Mutations in a minibinder against a Nitrospirillum nucleotidyltransferase domain protein

The starting design is a helical minibinder of 63 residues, modelled with its first two helices against a polymerase beta nucleotidyltransferase domain-containing protein from Nitrospirillum. All structures and binding outcomes here are computed, and none is measured.

Target sequence: MNRVEHDNTRLASVTQAIWALVDKLAPRRIYMTASSSDEPGSFDWDFFIVLDNDASRRLWDGTFAENVLSGLGIRSQVTVAGVDDFRSALQVPHSLAAQVVEEGHLVFASRQHQHQEPPAHRLSA

Starting binder sequence: SMTETDVFFKIYEAMVENGIGPKDLKDMDEIFEKFFELMESGMSPEEVLEIALKKIKELAEKR

Predicted structure:
Amino acid sequence: MNRVEHDNTRLASVTQAIWALVDKLAPRRIYMTASSSDEPGSFDWDFFIVLDNDASRRLWDGTFAENVLSGLGIRSQVTVAGVDDFRSALQVPHSLAAQVVEEGHLVFASRQHQHQEPPAHRLSA
Amino acid sequence: SMTETDVFFKIYEAMVENGIGPKDLKDMDEIFEKFFELMESGMSPEEVLEIALKKIKELAEKR
């Protein structure tokens, strides 16, 4: 498989991953970054998932989401935050949440909450 | 110096901003099939992004 075909296969799986996470976790937001490592066997997507504060306790350490993605053949690192913790962390310069909003990619947002939770660094009109 | 991956995620961000999501599978499939075809034809990433963003806005306005 050449580089172009590998990249297309990798990118096509992103949609499948997002759909599965939305279905299984009911998240408020999902952000993604590409892994900075390009070592063989270490090519991963990094996910940052924002959940409602009352989400099931088993979702909070990221292991459930990582297992969902592993079942799809996707190697990942998942960080989870409740919406209140996420909102507070956005007030802190260089926090992981602030970094993810600045440098990551928003790939899912719940329509119910899109207009009520702008990032602290990025005011929406 | 925009990469293929950069364009892919900018398309995803635009879909989110315009309310096109996982329940719109036909629209998402159409956009990404076009993206892959244009990239394979050798079109620059910037041109591909411009075309994809126009399509996303057209689809959002039809809804």
């Amino acid at each position: 498989m050449n580089r172009v075909e590998h990249d297309n296969t990798r990118l096509a799986s992103v949609t499948q991953a997002i759909w599965a996470l939305v279905d299984k976790l009911a998240p408020r937001r999902i952000y993604m970054t590409a892994s900075s490592s390009d070592e063989p066997g270490s090519f991963d997507w990094d996910f940052f998932i924002v959940l409602d504060n009352d989400a099931s306790r088993r979702l909070w350490d990221g292991t459930f989401a990582e297992n969902v993605l592993s079942g799809l053949g996707i190697r990942s690192q998942v960080t989870v935050a409740g919406v209140d913790d996420f909102r507070s962390a956005l007030q802190v310069p260089h926090s992981l949440a602030a970094q993810v909003v600045e440098e990551g990619h928003l790939v899912f947002a719940s329509r119910q909450h899109q207009h009520q939770e702008p990032p602290a660094h990025r005011l929406s009109a | 110096s925009m990469t293929e991956t950069d364009v892919f995620f900018k398309i995803y961000e635009a879909m989110v901003e315009n309310g096109i999501g996982p329940k719109d599978l036909k629209d998402m499939d159409e956009i990404f099939e076009k993206f892959f075809e244009l990239m394979e034809s050798g079109m620059s990433p910037e041109e591909v992004l411009e075309i994809a963003l126009k399509k996303i806005k057209e689809l959002a306005e039809k809804r």

Binder helix 1 spans a target helix and the neighbouring strands. Its F8 lies on target L11 and V14, its F9 on target M32, W45, H105 and V107, and its V16 along target L106, V107 and F108. Binder Y12 hydrogen-bonds to target T15 and touches I18 and V107, while binder E13 hydrogen-bonds to target H105. The binder's loop residue P22 meets target W19, V22 and F108, and its F36, in helix 2, meets target N8 and L11. Like charges sit close together where binder E4 approaches target D7 and where binder K23 and R63 approach target R111.

Each variant is made from, and compared with, the best design so far, called the incumbent. All mutations are in the binder.

1. L25Y leaves the design an about equally good binder in the prediction. L25, in helix 2, has no lasting contact with the target, whereas the tyrosine rests against target W19. An aromatic ring is a reasonable partner for tryptophan, but the added contact brings no evident gain here, and the starting design remains the incumbent.

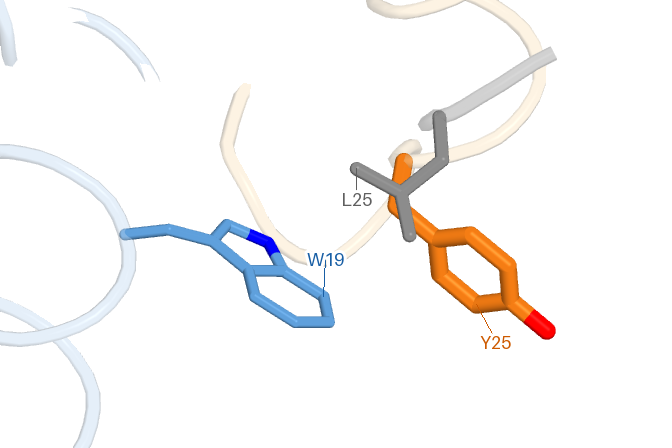
L25Y is shown beside target W19, with the old side chain in gray, the new one in orange and target residues in blue. In every panel, a dashed line is a polar contact in that particular model; the text goes by what most predictions agree on, which may be fewer bonds.

2. Were the binder to take on E4D+F9Y, the predicted result would be a loss of binding. The model cannot place this variant reliably. Aspartate keeps the negative charge near target D7, and tyrosine adds a hydroxyl to a ring that sat among target M32, W45, H105 and V107. That largely nonpolar site may accommodate a hydroxyl poorly, although the two effects cannot be separated. Neither mutation is kept.

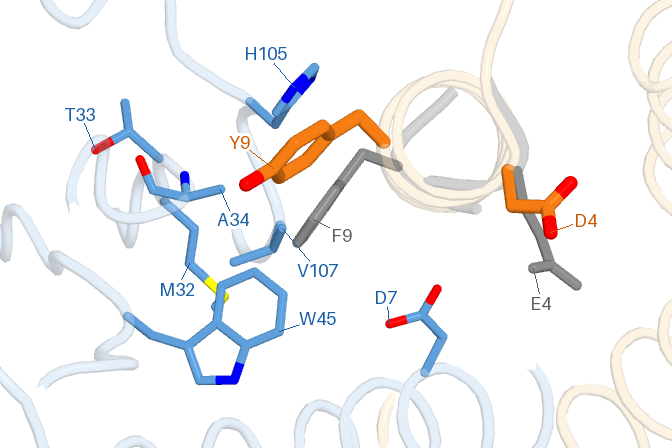
F9Y and E4D are laid onto the earlier design's pose, with target D7, M32, W45, H105 and V107 among the residues drawn.

3. According to the structural model, F32L+E40A increases binding to the target. In helix 2, F32 only grazes target T15, while leucine settles against it. E40 has no stable contact, and alanine lightly brushes target V4. Binder K23 also no longer sits near the like charge of target R111. A closer fit and less repulsion could both contribute, with neither mutation tested alone. The pair becomes part of the incumbent.

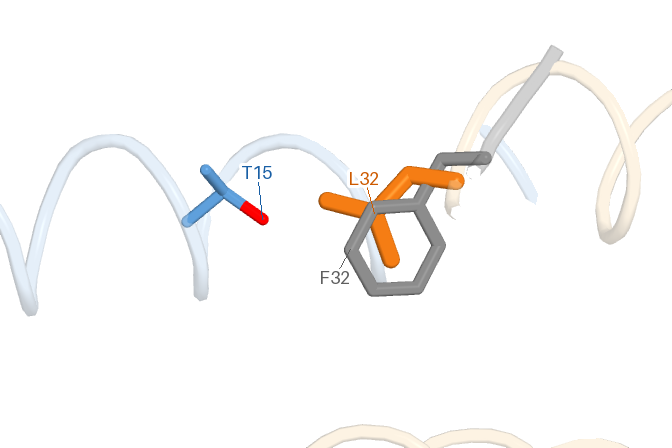
F32L is shown with target T15.

4. Under L25Y, now made on the new incumbent, predicted affinity goes up. In this background L25 already touches target W19, and tyrosine keeps that contact, while binder P22 loses its contact with target V22. The broader ring may cover the tryptophan better. Since the same mutation was neutral in variant 1, its value appears to depend on its surroundings. Y25 is carried forward.

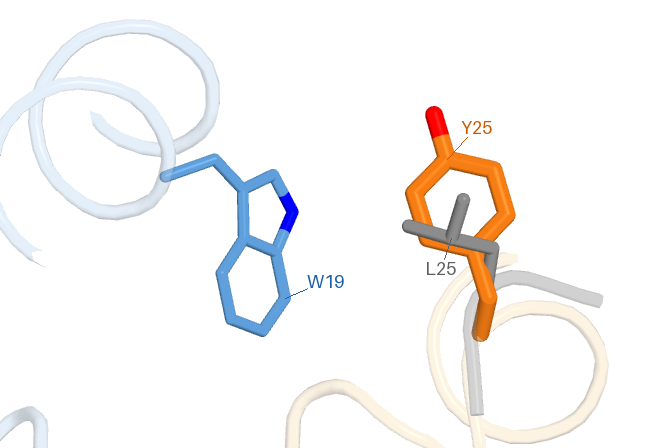
L25Y is shown next to target W19.

5. Against the target, the G21Q variant is predicted to perform worse than the incumbent. G21, in the loop after helix 1, makes no regular contact, and glutamine gains a hydrogen bond to the backbone of target A109. However, binder E4 and F35 come away from target L11, and binder Y25 from target W19. The new bond seems to come at the cost of packing elsewhere, so glycine stays.

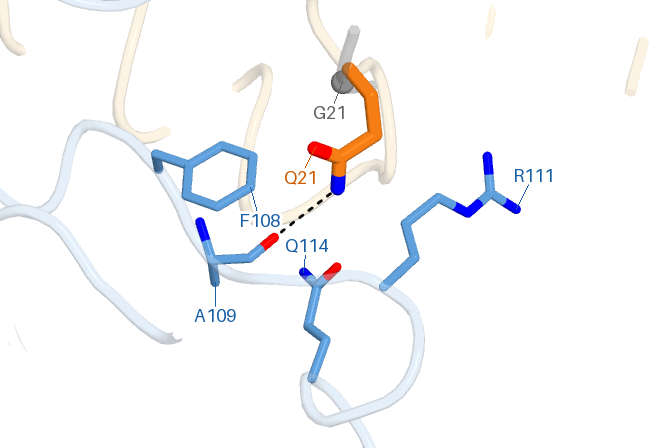
G21Q is shown with target F108, A109, R111 and Q114.

6. With F8R, the binder is expected to hold the target far more loosely. The phenylalanine lies against target L11 and V14, and with arginine no dependable bound arrangement emerges. A flexible, charged side chain is probably a poor substitute for a ring on this hydrophobic patch of the target helix. The incumbent is unchanged.

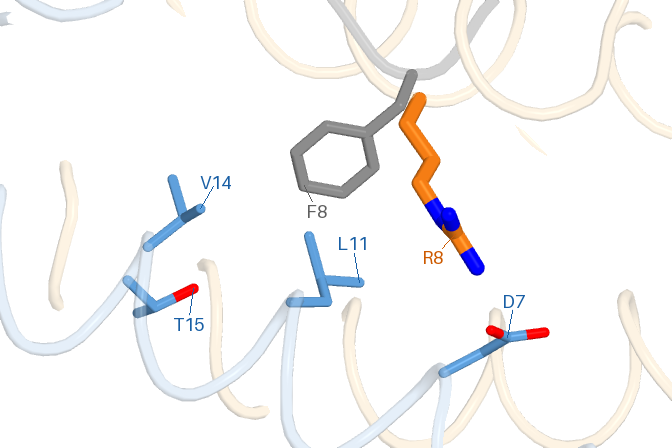
F8R is shown with target D7, L11, V14 and T15.

7. F8Y leaves the design a stronger binder in the prediction. Tyrosine preserves the packing on target L11 and V14 and adds hydrogen bonds to the backbone of L11 and T15 and to the T15 side chain. Elsewhere, binder P22 regains target V22, and binder E13 loses its packing on target H105 but keeps the hydrogen bond. Unlike arginine, tyrosine retains the ring while offering a polar group to nearby partners, which plausibly explains the gain. Y8 is adopted.

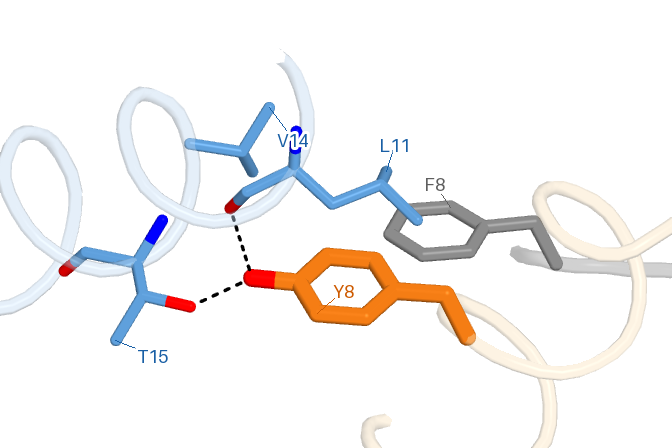
F8Y is shown with target L11, V14 and T15.

8. Introducing E13K+G21Q would, by the model's estimate, bring a large loss of binding. No trustworthy placement is found. Lysine reverses the charge of the residue that hydrogen-bonds to target H105 and cannot accept a hydrogen bond as glutamate can. Because G21Q was already unfavorable alone, the share due to E13K is uncertain. Both are discarded.

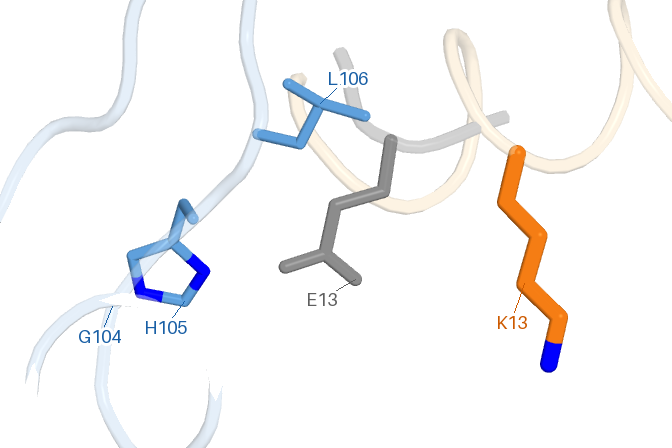
E13K is shown with target G104, H105 and L106.

9. According to the model, E4R+G21Q greatly decreases binding to the target. E4 sits near target D7 and touches target L11, so arginine might in principle turn a repulsion into an attraction. The variant has no reliable bound structure in which to check this, and the glutamine in the loop again confounds the comparison. The incumbent stands.

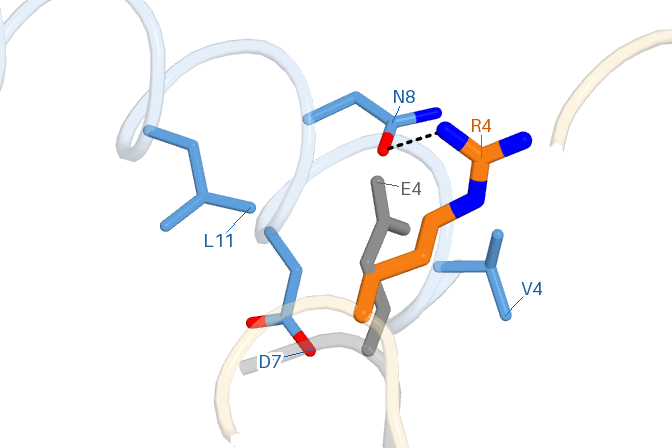
E4R is shown with target V4, D7, N8 and L11.

10. Under E4R+L53K, computed affinity goes down. Arginine removes the like-charge pairing with target D7 but forms no salt bridge there, and it only skims target L11, on which E4 rested. Position 53, in helix 3, stays clear of the target as either residue, and binder E13 recovers its packing on target H105. Reduced contact with L11 or a disturbance of the binder's own fold by lysine could account for the decline. Neither mutation is retained.

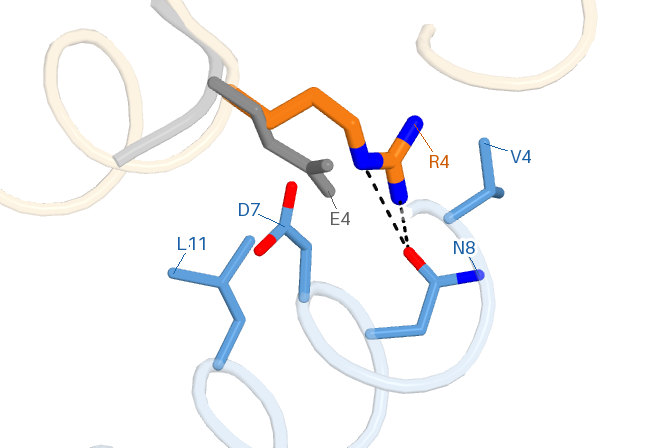
E4R is drawn near target V4, D7, N8 and L11.

11. G21Q, tried alone on the incumbent that now carries Y8, performs far worse in the model. Where glycine had no contact, glutamine again hydrogen-bonds to the backbone of target A109 and also leans on target R111. The binder shifts, its E4 leaves target L11, and its Y8 loses the hydrogen bonds to the backbone of target L11 and T15. Every variant containing G21Q fares worse, which suggests that the loop needs the small size or backbone freedom of glycine. G21 stays.

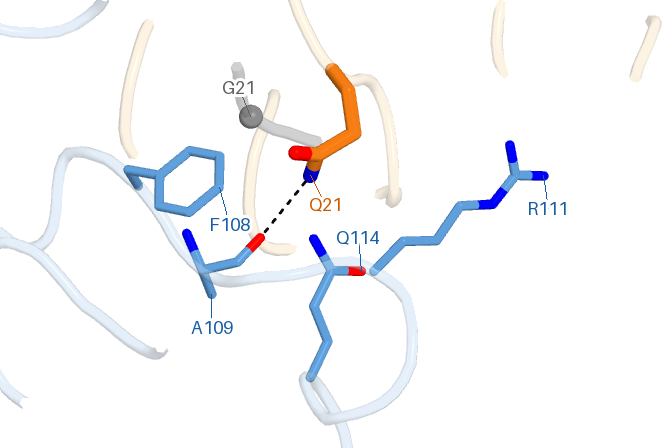
G21Q is drawn near target F108, A109, R111 and Q114.

12. With F35L+F36L, predicted binding is far looser. Both helix 2 rings lie on target L11, and F36 also reaches target N8, whereas the leucine variant cannot be positioned with confidence. Leucine is still hydrophobic but may be too small to cover this surface. It is not clear whether one ring or both are needed, and both phenylalanines remain.

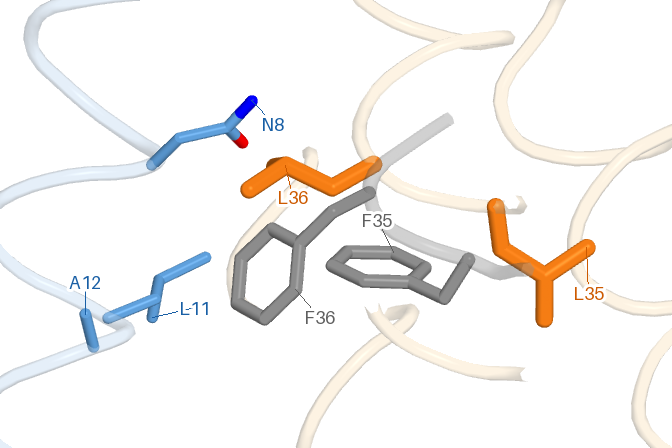
F36L and F35L are laid onto the earlier design's pose, with target N8, L11 and A12.

13. Y8W+F9M leaves the design a much weaker binder in the prediction. The variant has no convincing bound structure. Tryptophan is bulkier than Y8 and lacks the hydroxyl available for hydrogen bonds around target L11 and T15. Methionine replaces the rigid ring that lay among target V14, M32, W45, H105 and V107. Either change could spoil the fit, and neither is kept.

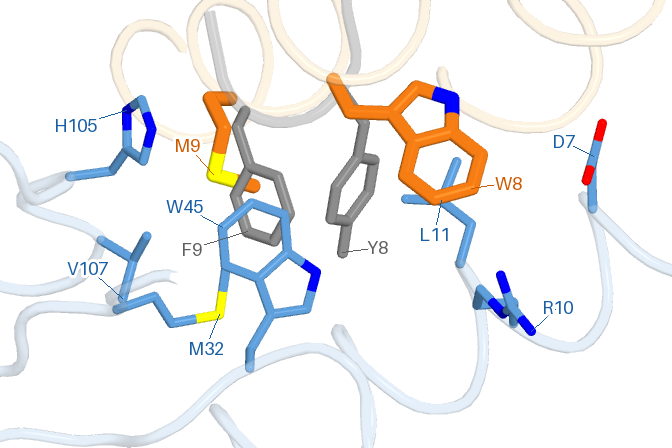
F9M and Y8W are shown with target D7, R10, L11, M32, W45, H105 and V107.

14. Were the binder to take on Y12L+M28A, the modelled result would be an improvement in binding. Leucine keeps the contact with target V107 but gives up the tyrosine's hydrogen bond to target T15 and its packing on I18. Alanine touches target W19, as M28 did. Binder D29 gains a hydrogen bond to target W19, and binder F36 gains contact with target A12. The smaller side chains may let helix 2 seat more closely, though the credit cannot be divided. Both enter the incumbent.

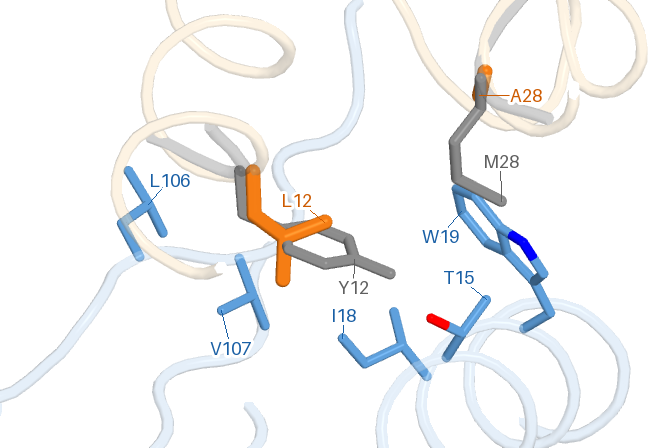
Y12L and M28A are shown with target T15, I18, W19, L106 and V107.

15. The structural model indicates that E13Q+V16M sharply decreases binding. The position of this variant on the target is unresolved. Glutamine can still form hydrogen bonds but lacks the charge that E13 presents to target H105. Methionine is longer than the valine that fits along target L106, V107 and F108, and it may crowd that strand. The two are not tested separately, and both are dropped.

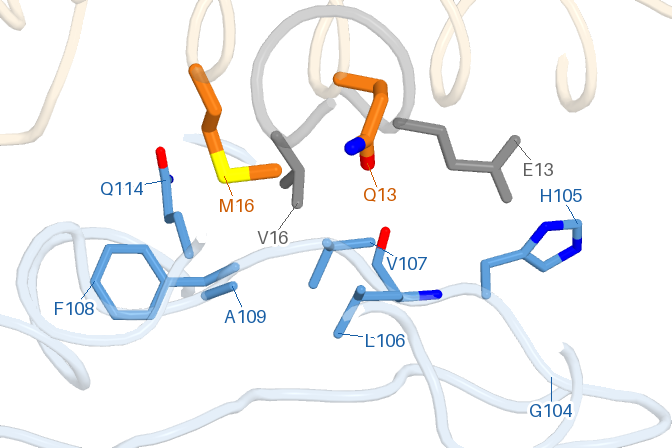
V16M and E13Q are shown with target G104 through A109 and Q114.

16. Under I31A, predicted affinity falls steeply. Neither isoleucine nor alanine at this helix 2 position has a persistent target contact. Even so, binder F9 loses target V14, and binder A28 and D29 lose their packing and hydrogen bond, respectively, with target W19. The effect appears indirect, perhaps because isoleucine supports the binder's core and so positions the interface helices. I31 is retained.

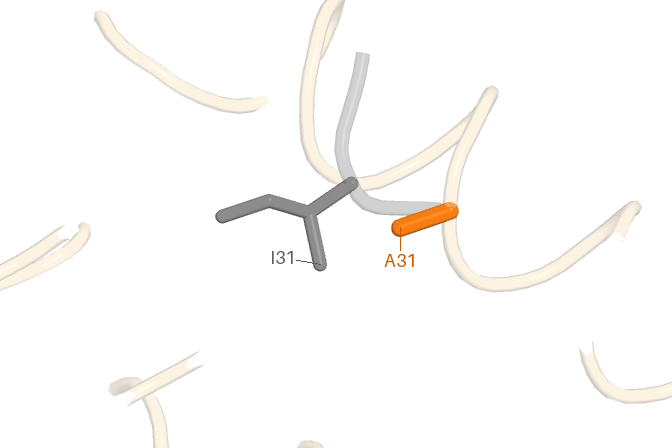
I31A is shown with no target residue close enough to be drawn.

17. Against the target, the E13F+G19Q variant is computed to perform far worse than the incumbent. It yields no credible bound arrangement. Phenylalanine cannot reproduce the hydrogen bond from E13 to target H105, and glutamine replaces a loop glycine that only just reaches target R111. The lost bond, a more constrained loop or both could be responsible. The incumbent is unchanged.

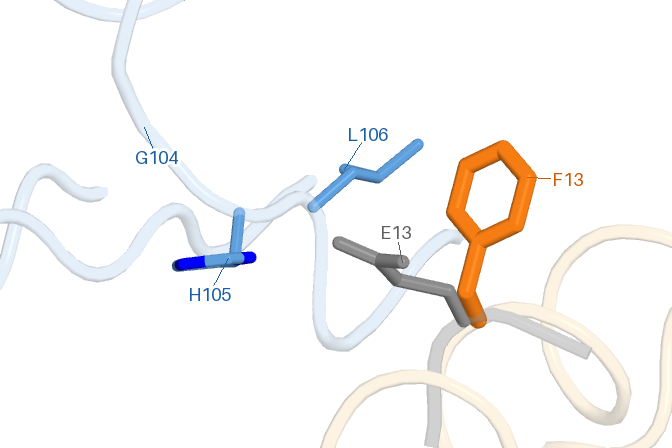
E13F is shown with target G104, H105 and L106.

The best design overall is variant 14, which carries F8Y+Y12L+L25Y+M28A+F32L+E40A. It is predicted to bind far better than the starting design, and its interface is modelled with confidence.

Final binder sequence: SMTETDVYFKILEAMVENGIGPKDYKDADEILEKFFELMASGMSPEEVLEIALKKIKELAEKR

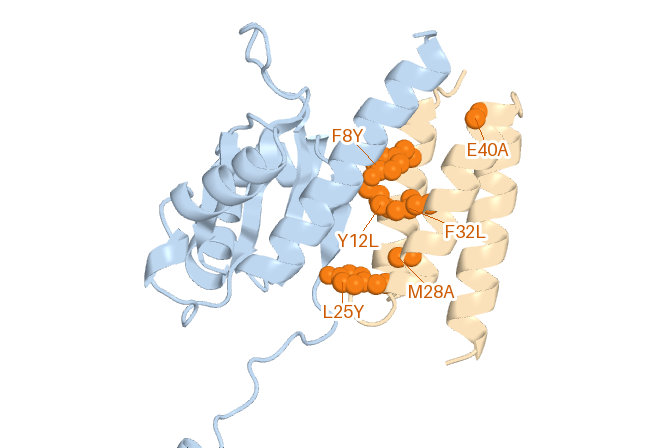
The final complex is shown with the target in pale blue, the binder in pale orange and the side chains that differ from the start as orange spheres.

In this complex, binder E4 forms a salt bridge with target R3, and binder T5 hydrogen-bonds to target R10. Like charges remain close between binder E4 and target D7, and between binder R63 and target R111. Binder Y25, L32 and A40 arrived in favorable variants but are not among the final steady contacts.

For this target, the predictions favor a largely hydrophobic binder face with well-placed hydrogen bonds. The clearest preference is for tyrosine at binder position 8, covering target L11 and V14 and bonding around T15. The best design also keeps phenylalanine at 9 for the site around target M32 and W45, and at 35 and 36 over target L11. It uses compact nonpolar residues at 12 and 16 against the target strand bearing V107, proline at 22 against target V22 and F108, and glutamate at 13 for target H105. Alanine at 28 and aspartate at 29 together meet target W19. Most of these choices rest on paired mutations or on contacts alone, so their individual weights are uncertain.

The predictions most directly disfavor arginine at binder position 8, glutamine in place of G21 and shortening I31 to alanine. Every paired variant that replaces binder E4, F9 or E13 also fares worse. A new contact is worth having, in these models, only when the rest of the binder stays seated.